The starting design is a 126-residue nanobody, modelled against a bacterial YCII-related domain-containing protein with all three of its CDR loops at the interface. Every structure and every effect on binding described here comes from computation, and none has been measured.

Target: MSDQTLFLAVFLGGKDNPRMKAWMALPEAERRAKEKEGIAAWHAWVERHKAQIVEMGGPLGKTKSISERGIVDTTNLLTGFTVLRAESAEAAAKLFENHPHFALFPGESVEVMPVLAIPGA

Starting nanobody: QVQLVESGGGLVQAGGSLRLSCAVSGRTNLIWYLGWFRQAPGKEREFVAGILVFFGITYVADSAKGRFTISRDNAKNSVYLQMDSLKPEDTALYYCAATDKYPPSETYEEEEMEYWGQGTQVTVSS

Modelled complex:
């Protein structure tokens, strides 16, 4: 049937990055206008690629870390995610060229990785 | 393709609270927007609250600001409308609605919605 594989895409960007700092220094009206433009561009990206999008995903909130030492608050660079299918990692990556996350919003990058079979299956 | 099922309506005294739920099922992976609308007897259906799913951005109509809160449970694929400080004027049939489009206006119009639930009745007694 289809040879397409599931990929997890994660949208990366930290609060300390210089692009985010410049964004937050914008006058509020200008920032809001750029936000509206970025959201519209993101919707257009979703429309262009909706056949490959399995789960549109969404923004990621505050992070808990769970280990032998218990549960604690932590931080990471993850800001959002989406799940898609593609024929290869290269094909999946090409979908994100010039993505609004880093082209219009002050995001840093997008990382794309295949969802692998469970070991031992 | 997308099914929306509202619940949580009922009879409540003025000043009371209700929590409405909208369970979303079917082909939900590209739903861009989920909202609540209401229709009082003899009136046109009106926007109450909505959420841009991917961005988590919410909007609440002026008539409900400070009293109603919309939220989403990603795990249950559900949207909630918390209604506090209810007034008799809030009596209406409440509908959940959804679309995969980005509405061009800041007030999401009902004609932009692709999928509708059957509605749940909220009655606020004085």
């Amino acid at each position: 049937m289809s040879d397409q594989t599931l990929f997890l895409a994660v949208f990366l960007g930290g609060k300390d990055n210089p692009r985010m700092k410049a964004w937050m220094a914008l006058p509020e009206a200008e920032r809001r206008a750029k936000e509206k433009e970025g959201i519209a561009a993101w919707h257009a990206w979703v429309e262009r690629h909706k056949a490959q999008i399995v789960e549109m995903g969404g923004p990621l909130g505050k992070t808990k870390s769970i280990s032998e030492r218990g549960i604690v608050d932590t931080t990471n660079l993850l800001t959002g995610f989406t799940v898609l299918r593609a024929e290869s990692a290269e094909a999946a990556a090409k979908l994100f060229e010039n993505h609004p996350h880093f082209a219009l919003f002050p995001g840093e990058s997008v990382e794309v990785m295949p969802v692998l079979a469970i070991p031992g299956a | 393709q997308v099914q929306l099922v509202e619940s949580g309506g009922g009879l409540v005294q003025a000043g009371g609270s209700l929590r409405l739920s909208c369970a979303v099922s079917g082909r939900t992976n590209l739903i861009w927007y989920l909202g609540w609308f209401r229709q009082a007897p003899g009136k046109e259906r009106e926007f109450v609250a909505g959420i841009l799913v991917f961005f988590g951005i919410t909007y609440v109509a002026d008539s409900a600001k400070g009293r109603f809160t919309i939220s989403r449970d990603n795990a249950k694929n559900s949207v909630y409308l918390q209604m506090d400080s209810l007034k008799p004027e809030d009596t209406a049939l409440y509908y959940c609605a959804a679309t995969d489009k980005y509405p061009p206006s800041e007030t999401y119009e009902e004609e932009e919605m692709e999928y509708w639930g059957q509605g749940t009745q909220v009655t606020v007694s004085s």

Residues are numbered sequentially along each chain, not by an antibody scheme. In CDR1, Asn29 hydrogen-bonds to the backbone of a target loop at Ile53, Val54 and Met56, while Leu30 and Trp32 lie between that loop and a helix. In CDR2, Phe54 and Phe55 flank the target's Trp42. In CDR3, the backbones of Asp100 and Tyr102 hydrogen-bond to the target's His43. Each mutant is made from, and compared with, the parent sequence, meaning the best design so far. All swaps are in the nanobody.

The first mutant combines Leu30Lys, Ile31Phe and Phe54Tyr, and is predicted to diminish binding. In the parent, Leu30 rests against the target's Lys50 and Ile53, Ile31 grazes Met56, and Phe54 fills a largely nonpolar patch formed by Phe11, Trp42, Met56, Gly57 and Gly58. The mutant has no reliable pose. A positive charge beside Lys50 or a hydroxyl in that patch could be responsible.

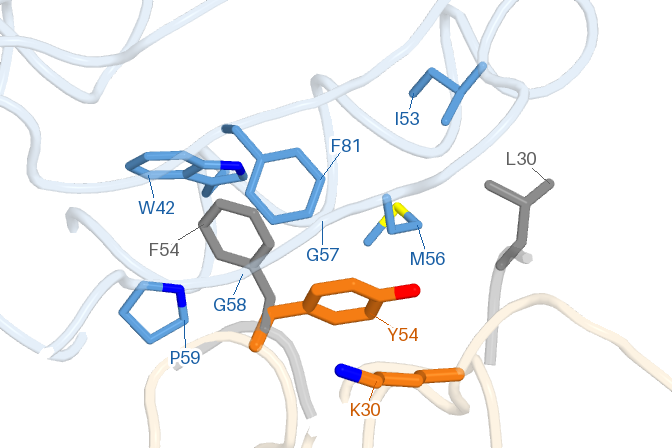
Phe54Tyr and Leu30Lys near the target's Trp42, Ile53 and Met56, with old side chains in gray, new ones in orange and target residues in blue. Here and below, any dashes link polar atoms that lie close in one sampled model; the text goes by what most predictions agree on, which may be fewer bonds.

For Tyr102Gly alone, the predicted effect is negative. This CDR3 tyrosine lies along the target helix, touching Ile39, Ala40 and His43. Glycine gives up the ring and makes the backbone more flexible, which may be why the model cannot place this mutant with confidence.

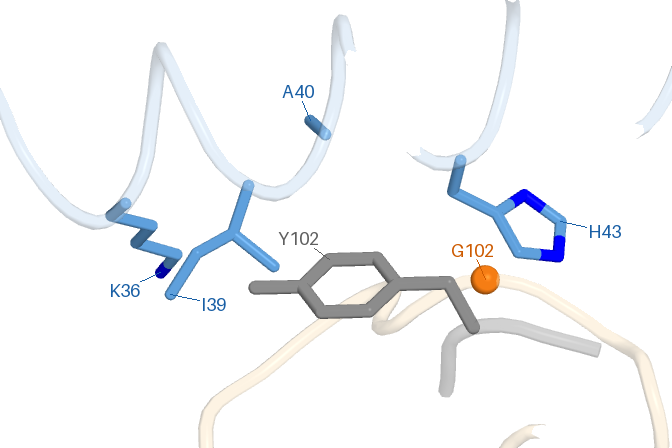
Tyr102Gly beside the target's Ile39, Ala40 and His43.

Pairing Tyr102Gly with Pro104Asp is predicted to diminish binding sharply, again without a dependable pose. Pro104 only brushes the target's Lys36, so little direct contact is at stake there. Proline does restrain a backbone, however, and losing it along with the tyrosine may leave CDR3 too loose.

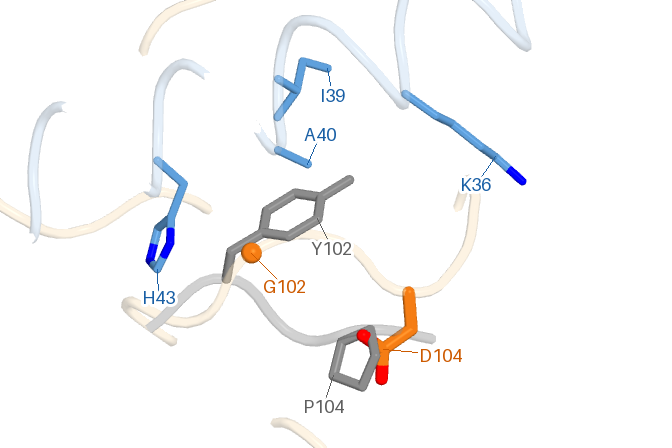
Tyr102Gly and Pro104Asp with the target's Lys36, Ile39 and His43.

Asn29Pro, Phe55Thr and Gly56Val together have a strongly negative predicted effect, and no convincing pose emerges. Proline lacks both the side-chain amide and the backbone NH that Asn29 can offer the target loop. Threonine is too small to cover the target's Ile39, Trp42 and Phe105 as Phe55 does, and valine adds bulk where Gly56 skims the target's Pro59. Any of these could do the damage.

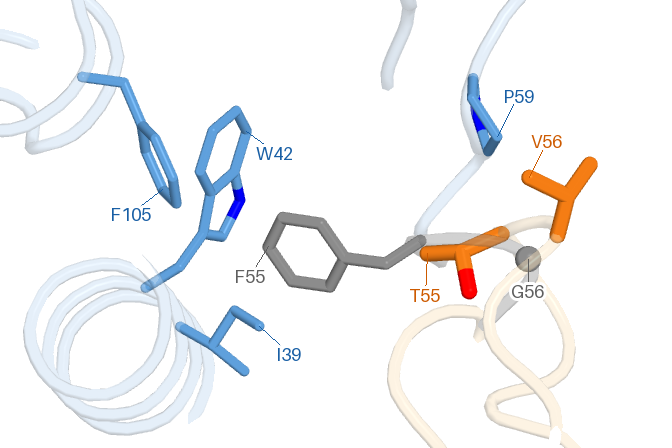
Phe55Thr and Gly56Val, overlaid on the parent's pose, near the target's Ile39, Trp42, Pro59 and Phe105.

With Leu30Glu, Asp100Glu and Pro104Ile, predicted binding falls steeply and the placement becomes uncertain. Glutamate might seem a good partner for the target's Lys50, but it replaces a leucine that also makes nonpolar contact with Ile53. At position 100, the parent's aspartate sits near the target's Glu47, and glutamate preserves that pairing of like charges.

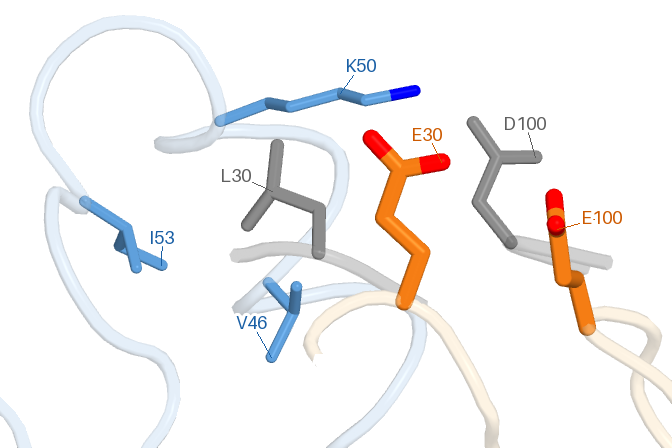
Leu30Glu and Asp100Glu with the target's Val46, Lys50 and Ile53.

The combination of Asp100Thr, Tyr102Gly and Pro104Asp is predicted to boost binding. Thr100 and Gly102 keep the backbone hydrogen bonds to the target's His43, the tyrosine's side-chain contacts are gone, and Asp104 has no lasting partner. This mutant differs from the earlier Tyr102Gly and Pro104Asp pair only by Asp100Thr, so that swap makes the difference in this setting, probably by removing the negative charge near the target's Glu47. All three swaps pass into the parent sequence.

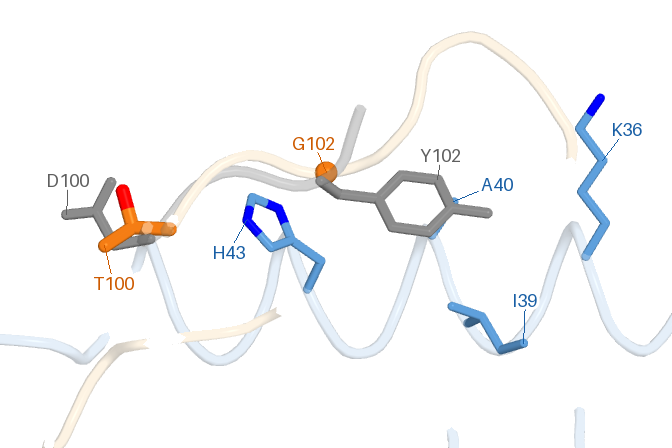
Tyr102Gly and Asp100Thr with the target's Ile39, Ala40 and His43.

Leu30Ile with Trp32Tyr is predicted to diminish binding greatly, leaving no trustworthy pose. In the current parent, Leu30 leans on the target's Lys50, and Trp32 spans Trp42, His43 and Met56. Both swaps look conservative, but isoleucine branches closer to the backbone and tyrosine has a smaller ring system. One or both sites may depend on exact shape.

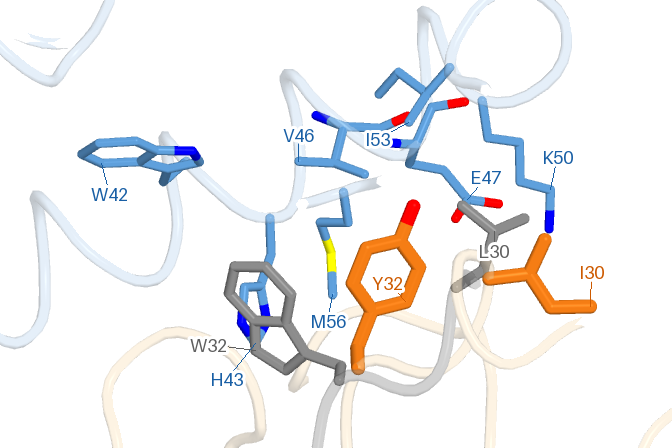
Trp32Tyr and Leu30Ile among the target's Trp42, His43, Lys50 and Met56.

The predicted effect of Trp32Thr plus Phe55Met is also strongly negative. The mutant, which cannot be positioned reliably, lacks two aromatic side chains that contact the target's Trp42. Threonine is far smaller than tryptophan, and methionine, though nonpolar, has no flat face to lay against Ile39, Trp42 and Phe105.

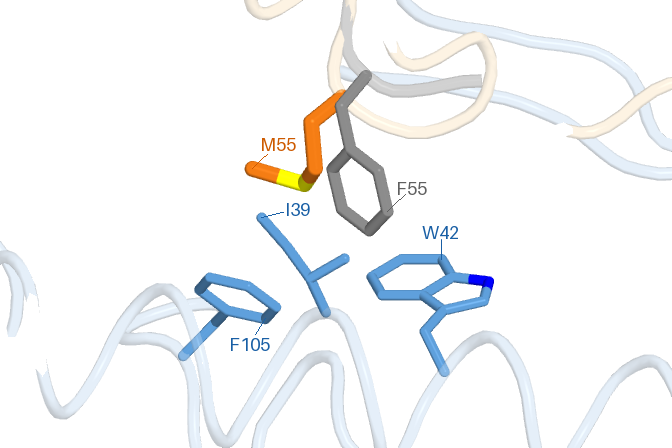
Phe55Met, overlaid on the parent's pose, beside the target's Ile39, Trp42 and Phe105.

On its own, Leu30Gln brings a large drop in predicted binding, with no well-defined pose. A lysine is charged only at its tip, and the hydrocarbon stem of the target's Lys50 makes a reasonable partner for leucine. A polar amide probably suits that surface poorly.

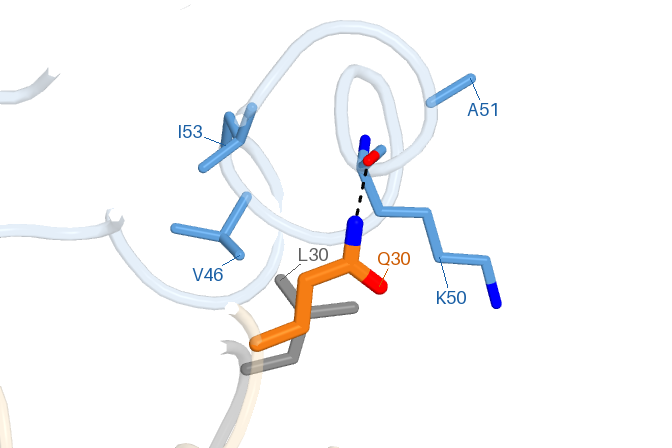
Leu30Gln near the target's Val46, Lys50 and Ile53.

For Ile57Lys, in CDR2, the predicted effect is positive. The isoleucine makes only glancing contact with the target's Glu35 and Ile39, whereas the lysine forms a salt bridge with Glu35. The gain likely comes from trading an underused nonpolar group for a complementary charge. Lys57 joins the parent sequence.

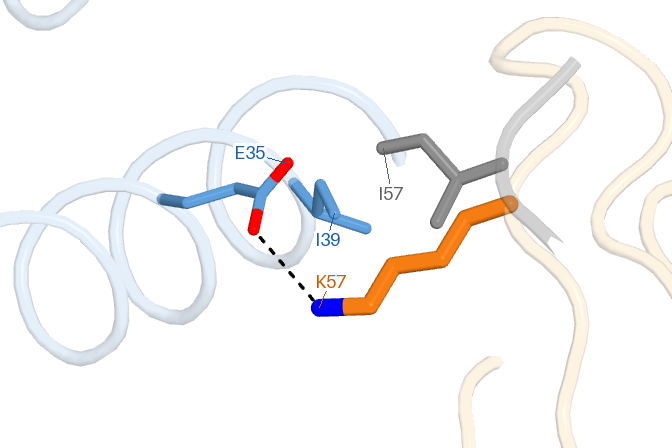
Ile57Lys with the target's Glu35 and Ile39.

A mutant carrying Lys57Ile, Gly102Tyr and Tyr108Trp is predicted to diminish binding. Tyr102 regains its contacts with the target's Ile39, Ala40 and His43, but the salt bridge to Glu35 disappears, and position 108 has no persistent target contact with either ring. The lost bridge is a plausible cause, and the restored tyrosine does not offset the other changes.

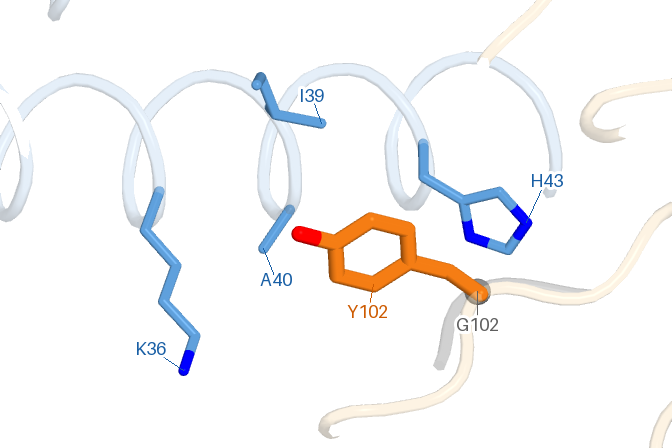
Gly102Tyr beside the target's Lys36, Ile39, Ala40 and His43.

Gly102Ile alone has a negative predicted effect. Isoleucine keeps the backbone hydrogen bond to the target's His43 and adds packing against Ile39, Ala40 and His43, so the contacts do not explain the result. Since glycine was itself a setback in the starting design, the preference here may depend on the rest of the loop.

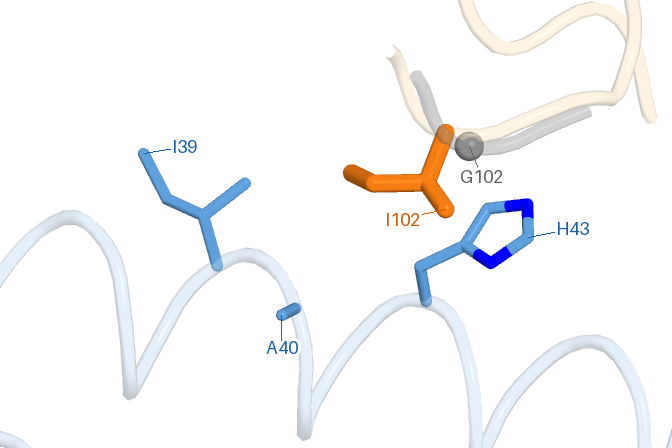
Gly102Ile against the target's Ile39, Ala40 and His43.

Trp32Val and Lys57Leu together are predicted to diminish binding severely, and the pose is no longer credible. Valine is unlikely to reach across the target's Trp42, His43 and Met56 as tryptophan does, and leucine cannot form a salt bridge with Glu35. Both residues are nonpolar, but that alone seems a poor substitute for size or charge.

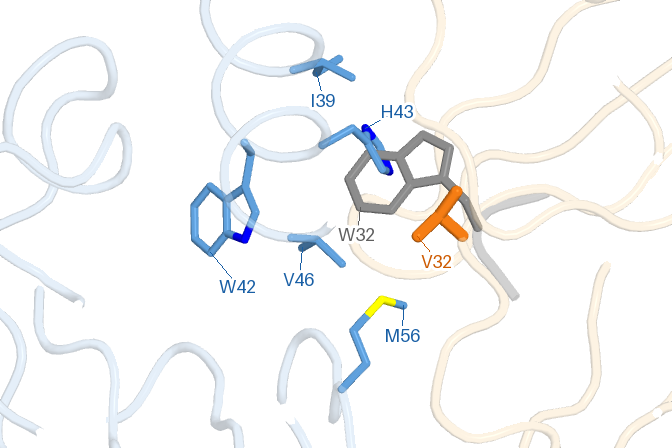
Trp32Val near the target's Trp42, His43 and Met56.

For Phe54Gln, Phe55Trp and Lys101Thr, the predicted effect is strongly negative. The nanobody adopts a different pose, in which Trp55 takes over the patch Phe54 held and extends to the target's Pro59, Gly80 and Phe81. Gln54 moves against Trp42 and Phe105, with a backbone hydrogen bond to His43, while Thr101 loses the light touch that Lys101 had on His43. Refilling the patch with a larger ring apparently does not make up for the rearrangement.

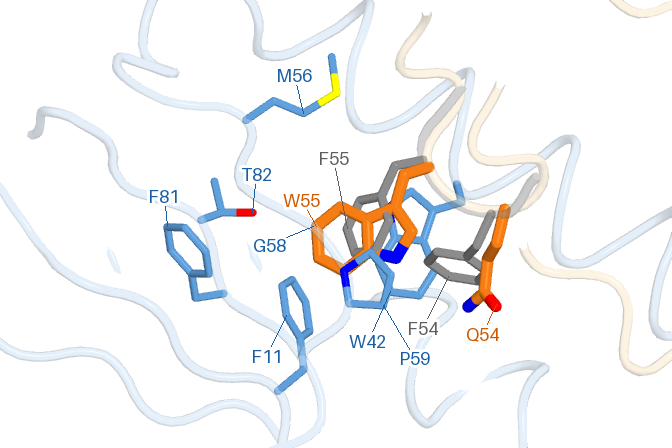
Phe55Trp and Phe54Gln, with the parent laid onto the new pose, near the target's Phe11, Trp42, Met56 and Phe81.

Predicted binding declines with Phe54Thr and Thr100Ser. Serine preserves the backbone hydrogen bond to the target's His43, but Thr54 touches only Trp42, leaving Phe11, Met56, Gly57 and Gly58 without their partner. That vacancy is the likelier cause, although neither swap is tested alone.

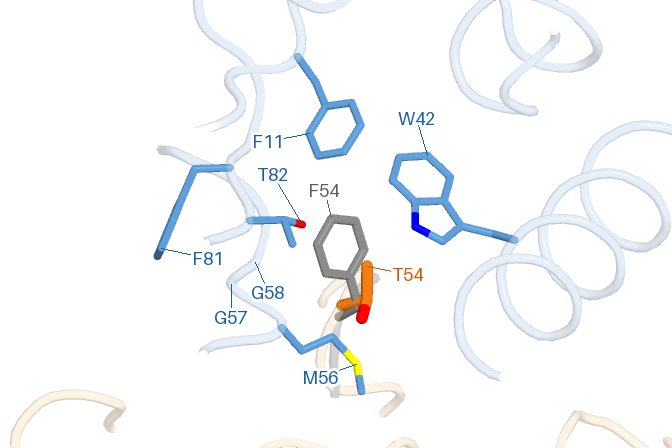
Phe54Thr with the target's Phe11, Trp42, Met56, Gly57 and Gly58.

Leu30Lys, this time by itself, is predicted to diminish binding. The lysine still lies against the target's Lys50, perhaps because its long stem partly mimics leucine in a way glutamine cannot. It loses contact with Ile53, however, and neighboring Asn29 loses its hydrogen bond to that residue's backbone. Leucine may therefore help hold this part of CDR1 in place.

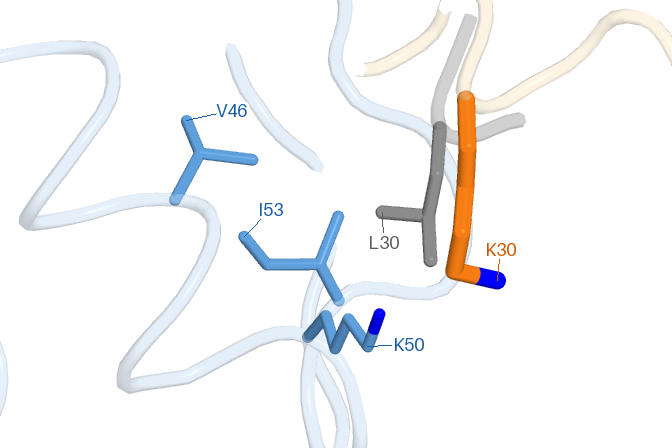
Leu30Lys beside the target's Val46, Lys50 and Ile53.

Tyr33Ala in CDR1 and Pro103Ile in CDR3 are together predicted to boost binding. Neither position touches the target consistently, before or after, but Asp104 gains a backbone hydrogen bond to the target's Lys36. The swaps may act indirectly by letting CDR3 settle differently, and the credit cannot be divided between them. Both enter the parent sequence.

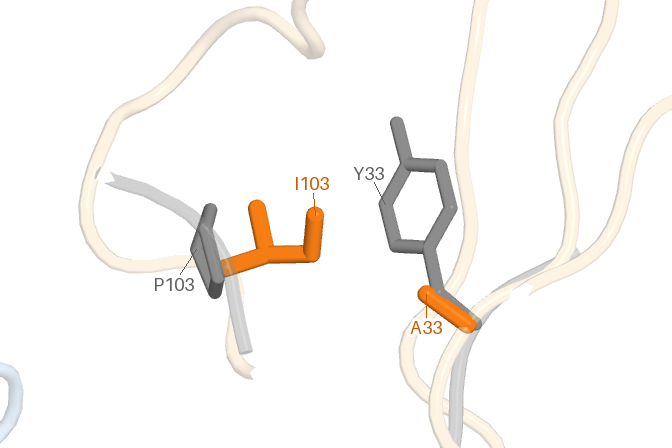
Tyr33Ala and Pro103Ile, with no target residue close enough to be drawn.

With Leu52Lys, Phe54Tyr and Glu106Arg, the predicted effect is strongly negative and no pose is well supported. Lysine puts a charge where Leu52 meets the target's nonpolar Ile39, and tyrosine again brings a hydroxyl to the patch around Phe11 and Met56. Glu106 has no steady partner on the target, so the two CDR2 swaps are the more obvious suspects.

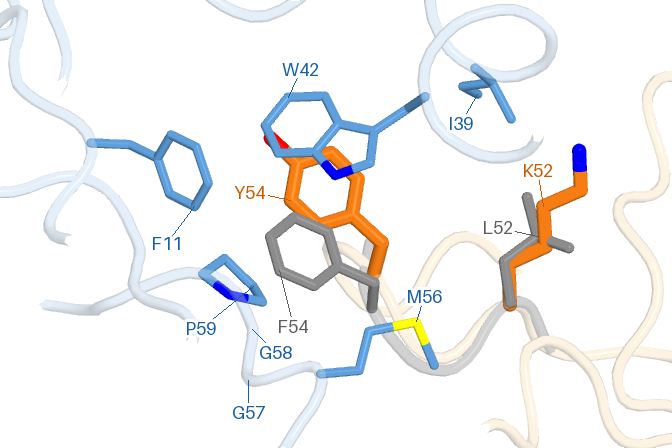
Phe54Tyr and Leu52Lys, overlaid on the parent's pose, near the target's Phe11, Ile39, Trp42 and Met56.

The best design overall carries Tyr33Ala, Ile57Lys, Asp100Thr, Tyr102Gly, Pro103Ile and Pro104Asp. It is predicted to bind far better than the starting nanobody, and its interface is modelled with confidence.

Final nanobody: QVQLVESGGGLVQAGGSLRLSCAVSGRTNLIWALGWFRQAPGKEREFVAGILVFFGKTYVADSAKGRFTISRDNAKNSVYLQMDSLKPEDTALYYCAATTKGIDSETYEEEEMEYWGQGTQVTVSS

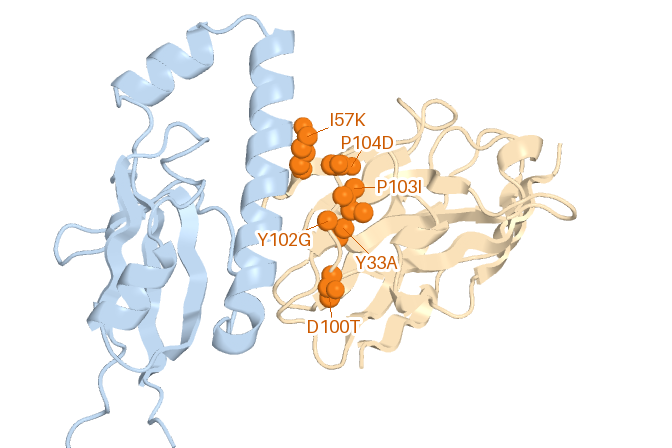
The whole final complex, with the target in pale blue, the nanobody in pale orange and the side chains that differ from the start as orange spheres.

Against this target, the predictions favor an aromatic core around its Trp42. The nanobody's Trp32 reaches on to His43 and Met56, Phe54 fills the patch by Phe11, and Phe55 covers Ile39 and Phe105. Every mutant that alters one of these three fares worse, though always with other swaps present. Beside the core, Leu52 supplies nonpolar contact with the target's Ile39, Leu30 fits against Lys50 and Ile53, and Asn29 hydrogen-bonds to the backbone of Ile53.

At the edges, the predictions favor attention to charge: lysine at nanobody position 57 to meet the target's Glu35, and neutral threonine at 100, near Glu47. CDR3 holds on through its backbone, with Thr100 and Gly102 bonding to the target's His43 and Asp104 to Lys36. In that loop, glycine is preferred to isoleucine at 102, and the pair Ala33 and Ile103 seems to help from outside the interface. The changes to avoid are polar or charged residues at 30, an acid at 100, smaller or more polar replacements for the core rings, and bulk added merely to make more contact.